# Substitutions in a minibinder against an Alteromonas VOC family protein

A tryptophan near the N-terminus marked the site on the target, a VOC family protein from Alteromonas. It lay on a surface of strands and loops, facing an 86-residue minibinder. All structures and binding changes below were computed, and none was measured at the bench.

Target sequence: MENAMWLDMTVEDADKVSQFYADVMGWRRQTVEMGDYVDFVMLKPDGSPAGGICHRRGPNTSLPAGWIPYFTVNELAPSLDAVVTRGGEQVGEIRAFGDAEYCLIKDPAGNHCALYASSKPVA

Starting binder: MKLKGEPKQLPLSNGRSAVALFFEDDDKPELHIYFNSPGPYMIHVPDDEIFEADGKVFRAKFEKDKVKIYKIDGDKEKEVLEIKLN

Each candidate added substitutions to the template, the best binder up to that point.

## 1. V19L, I50E, F51W

With V19L, I50E and F51W, the binder was likely on par with the template, which was kept. The pose shifted, and binder L19, on the second strand, kept target Q30 while trading V32 for V41. Binder E50 lost a backbone hydrogen bond to target K120, and W51 made no steady contact.

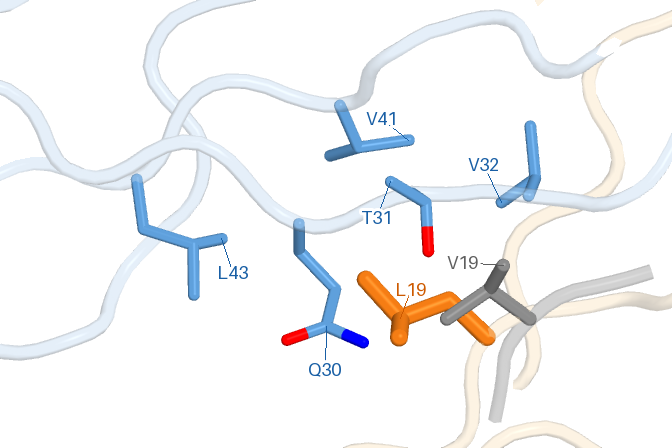
V19L near target Q30, V32 and V41, with the old side chain gray, the new one orange and target residues blue. Dashes in these pictures mark polar contacts in a single prediction; the description keeps to bonds found in a majority of the models.

## 2. F35S, A53E, D54E

The F35S, A53E, D54E variant was a predicted equivalent binder and was not adopted. All three positions lost touch with target F97, suggesting that their contacts with this ring were dispensable here.

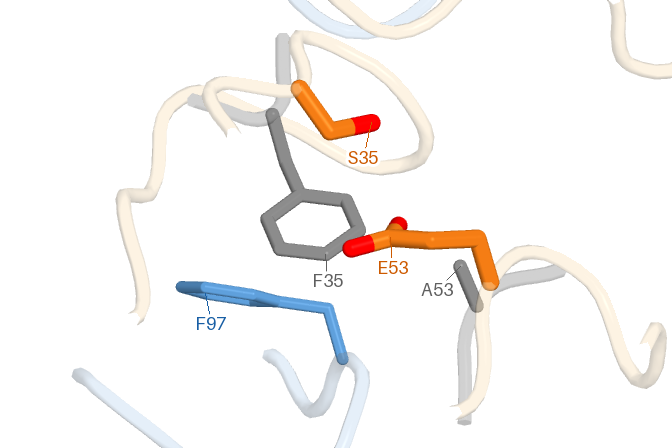
F35S and A53E beside target F97.

## 3. N36F, Y41K

Following N36F and Y41K, the complex was predicted to be far less stable, with no reliable pose. Binder loop residue N36 had hydrogen-bonded to target D39 and N60, which a phenylalanine side chain cannot do. Binder Y41 had lain against target F97, A100, Y102 and Y116, a largely aromatic patch probably unsuited to lysine.

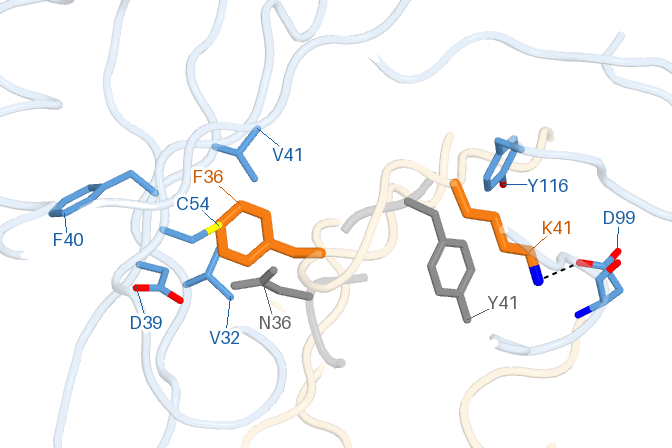
N36F and Y41K with target D39, C54 and Y116.

## 4. K28N, P40L

K28N and P40L gave a likely better binder, which became the template. Binder P40 had rested on target D8, L63 and Y70. In a shifted pose, L40 packed against target V41 and C54 and made backbone hydrogen bonds to W6 and D8. Leucine supplies a backbone NH that proline lacks, a plausible source of the gain. Position 28 had no steady contact, though neither substitution was tested alone.

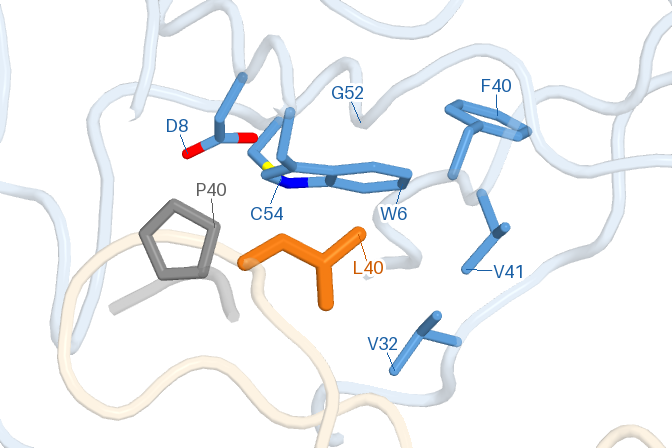
P40L among target W6, D8, V41 and C54.

## 5. Q9Y, G39W, A53L

For Q9Y, G39W and A53L, the predicted verdict was a greatly impaired binder. Binder Y9 still hydrogen-bonded to target T31, L53 only grazed F97, and W39 reached L63, I68, Y70, L104 and A114. Binder V19 and L21, however, lost target V32 and L43. The bulky tryptophan may have disturbed the wider fit.

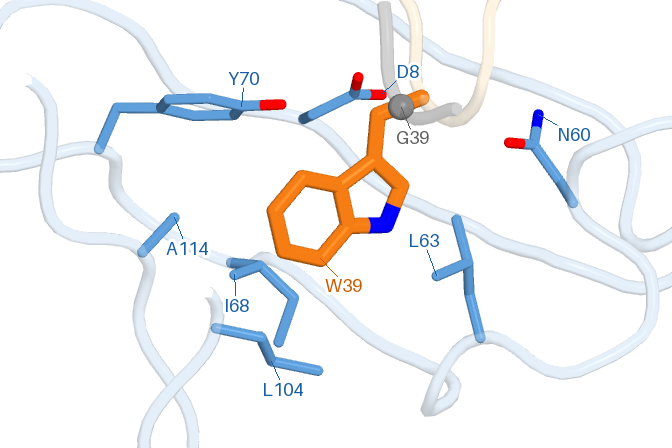
G39W with target L63, I68, Y70, L104 and A114.

## 6. G39K, L40Y

After G39K and L40Y, the modelled complex was much less stable. Binder K39 lost glycine's backbone hydrogen bond to target N60. Binder Y40 touched W6 but gave up leucine's backbone bonds and its packing on V41 and C54, suggesting that the enlarged loop no longer seated properly.

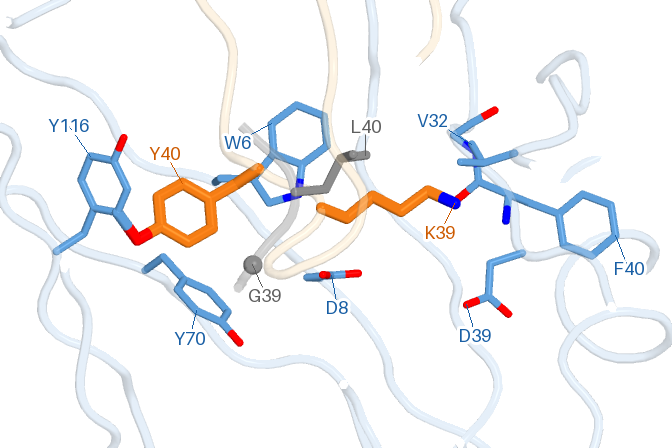
G39K and L40Y near target W6, D8 and V41, with the old binder laid onto the new pose.

## 7. N36P, L40H

N36P and L40H left the binder likely poorer than the template. Binder P36 stayed on target M34 but lost the hydrogen bonds to D39 and N60. Binder H40 bonded to target D8 and packed on V32, V41 and C54, without leucine's backbone bonds. Either loss could have mattered.

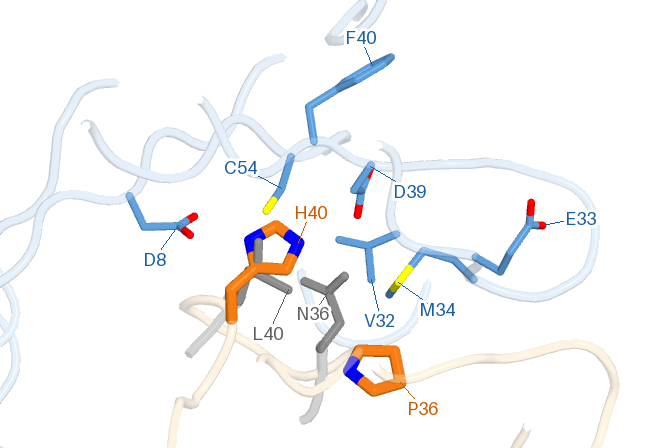
L40H and N36P near target D8, M34, D39 and C54.

## 8. F35Y, M42P

The F35Y, M42P variant was predicted to be an improved binder and was carried forward. Binder Y35 packed on target F97 as phenylalanine had. Binder M42 had only brushed F97, whereas P42 lay against W6. Proline can stack on tryptophan and stiffen a loop, so it may have contributed, though the pair was not separated.

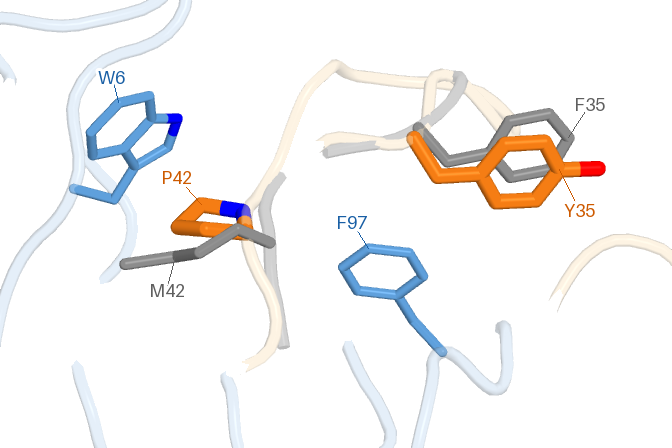
M42P and F35Y with target W6 and F97.

## 9. L21M, Y41A, E52Q

Following L21M, Y41A and E52Q, the computed complex was more stable, and this candidate became the template. Flexible M21, on the binder's second strand, kept target L43 and added Q30 and V41. Binder A41 retained target W6 and Y70 while releasing F97 and Y116, so a large ring was apparently unnecessary there. Binder Q52 stayed peripheral, and L40 lost its backbone bond to target W6.

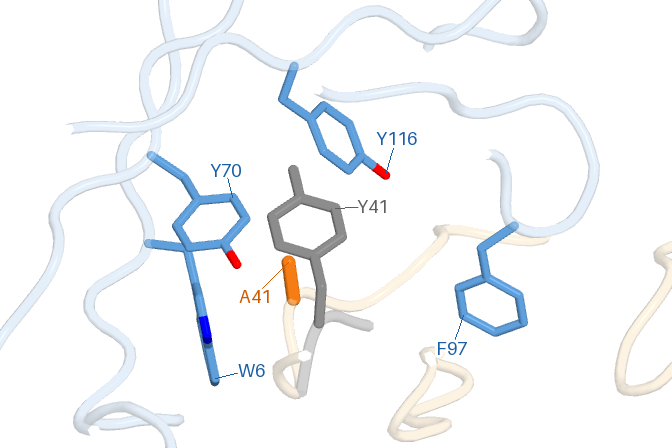
Y41A with target W6, Y70, F97 and Y116.

## 10. G15L, Y35F, P46Y

G15L, Y35F and P46Y made a likely far poorer binder, lacking a dependable pose. Binder G15 had paired backbones with target G35, and P46 had packed on V122. Replacing glycine or proline may have reshaped these loops. F35 seemed a less likely cause, since earlier templates carried it.

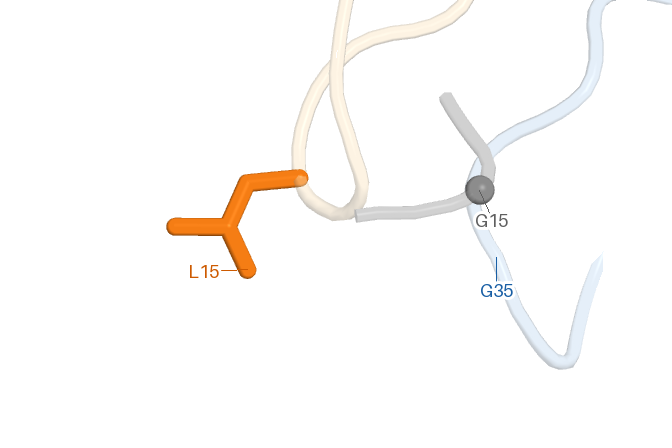
G15L near target G35, with the variant laid onto the earlier design's pose.

## 11. K2R, L40Y

The predicted verdict on K2R with L40Y was a strongly impaired binder. Binder residue 2 only skimmed target D46 and G47 in either form, which pointed toward Y40. It kept the backbone bond to target D8, lost G52, and gained V41 and a hydrogen bond to D39. These contacts did not explain the drop.

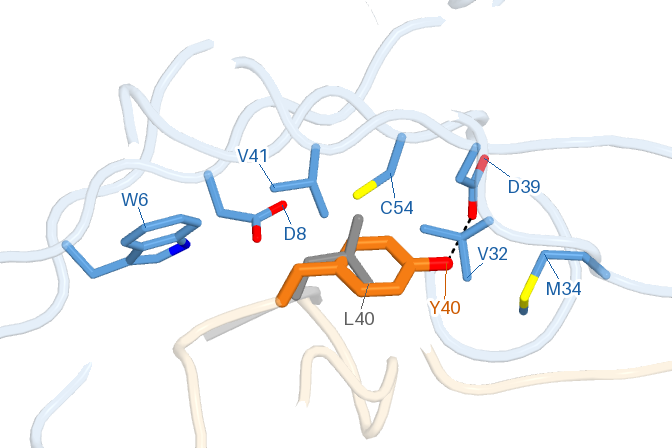
L40Y among target D8, V32, D39, V41 and C54.

## 12. S17K, V19I

With S17K and V19I, the complex was expected to be less stable. Binder K17 kept the backbone pairing with target E33 and also packed against it, while I19 touched Q30 and V32 as valine had. The contacts offered no clear cause.

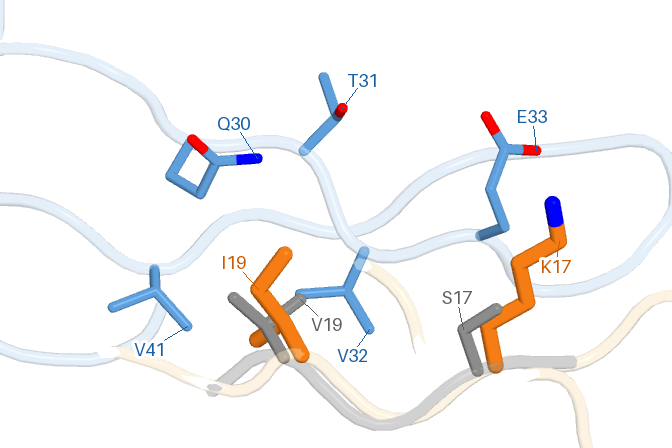
V19I and S17K along target Q30, V32 and E33.

## 13. A41P, I43L

A41P and I43L yielded a likely much poorer binder. Binder P41 added target Y116 to W6 and Y70, but L43 lost isoleucine's packing on F97, and N36 lost target M34 and D39. Consecutive prolines at 41 and 42 may have distorted the loop.

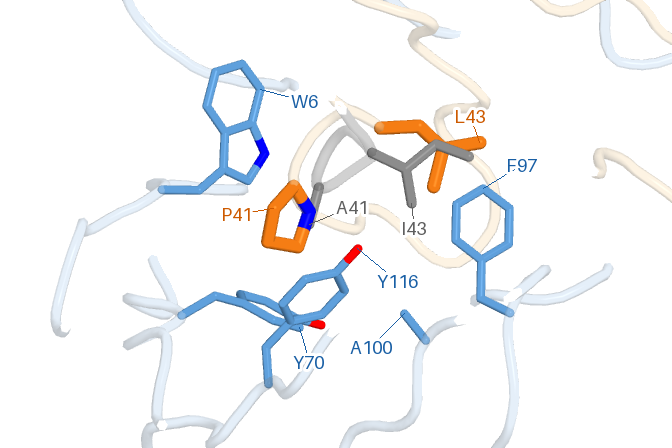
A41P and I43L near target W6, Y70, F97 and Y116.

## 14. N14R, L40R, A53Y

The N14R, L40R, A53Y variant was judged a severely impaired binder in the prediction, which found no trustworthy pose. Binder N14 and A53 had been marginal, whereas L40 had packed on target V32, G52 and C54. A long, charged arginine probably suited that nonpolar patch badly.

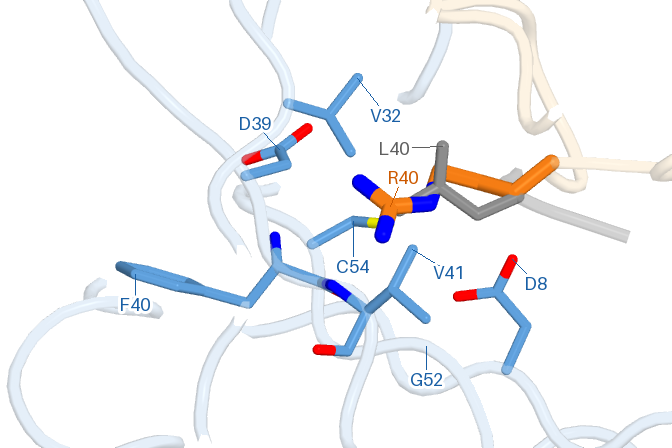
L40R with target D8, V32, G52 and C54.

## 15. F23Y, L40E

Following F23Y and L40E, predicted stability fell sharply. Binder Y23, on the second strand, gained a hydrogen bond to the target G47 backbone but left L43. Binder E40 abandoned leucine's contacts for target F97, perhaps repelled by acidic D8 and poorly matched to the nonpolar patch.

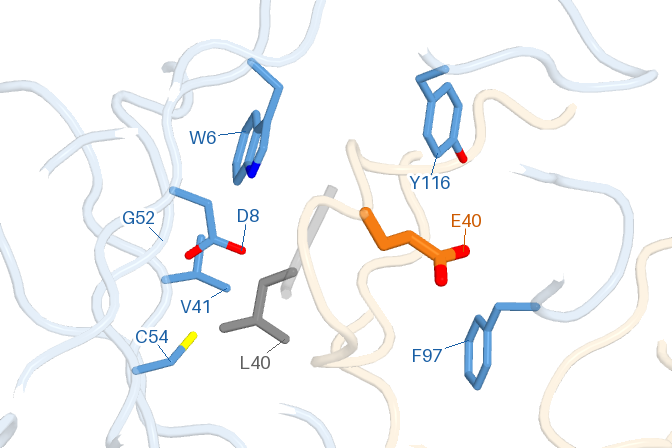
L40E with target D8, G52, C54 and F97.

## 16. V19T, A41V, A53D

With V19T, A41V and A53D, the binder was likely poorer than the template. The more polar T19 lost valine's packing on target Q30 and V32, possibly loosening the strand. Binder V41 added target Y116, and D53 hydrogen-bonded to the G98 backbone, evidently without compensating.

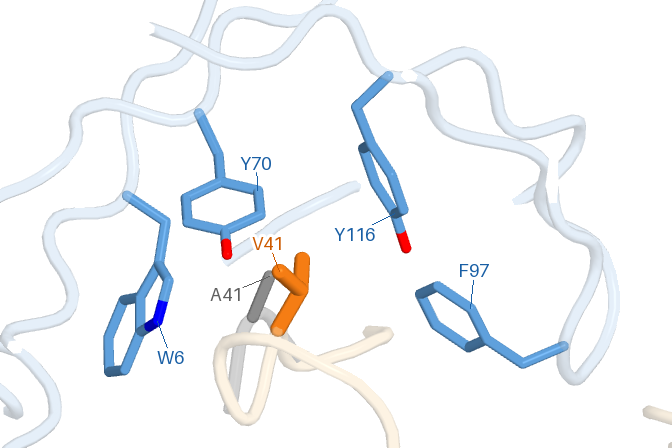
A41V with target W6, Y70 and Y116.

## What this target wants

Candidate 9 was best overall, carrying L21M, K28N, F35Y, P40L, Y41A, M42P and E52Q. It was predicted to bind far better than the start, with a confidently modelled interface.

Final binder: MKLKGEPKQLPLSNGRSAVAMFFEDDDNPELHIYYNSPGLAPIHVPDDEIFQADGKVFRAKFEKDKVKIYKIDGDKEKEVLEIKLN

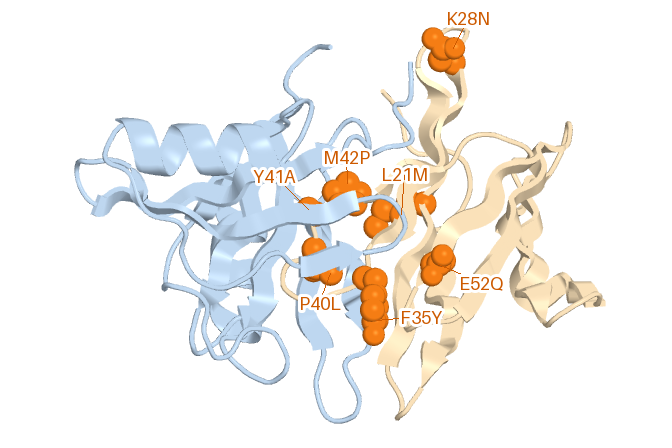
The final complex, with the target pale blue, the binder pale orange and side chains differing from the start as orange spheres.

The predictions favored a compact binder loop from 36 to 42. Asparagine at 36 hydrogen-bonded to target D39 and N60, and glycine at 39 reached N60 through its backbone. Leucine at 40 combined a backbone bond to target D8 with packing on V32, G52 and C54. Alanine at 41 and proline at 42 lay against target W6, while binder Y35 and I43 packed on F97.

Beside the loop, the favored design paired the backbones of binder G15 and S17 with target G35 and E33. Nonpolar side chains at binder 19, 21 and 23 covered target Q30, V32, V41, L43 and P49, and binder E49 formed a salt bridge with target K120.

The predictions disfavored aromatic or charged residues at binder 40, bulk at 39, replacement of N36, and lysine, proline or valine in place of the template's residue at 41. Every candidate combined substitutions, so these preferences remained inferences, and added contacts alone did not signal better predicted binding.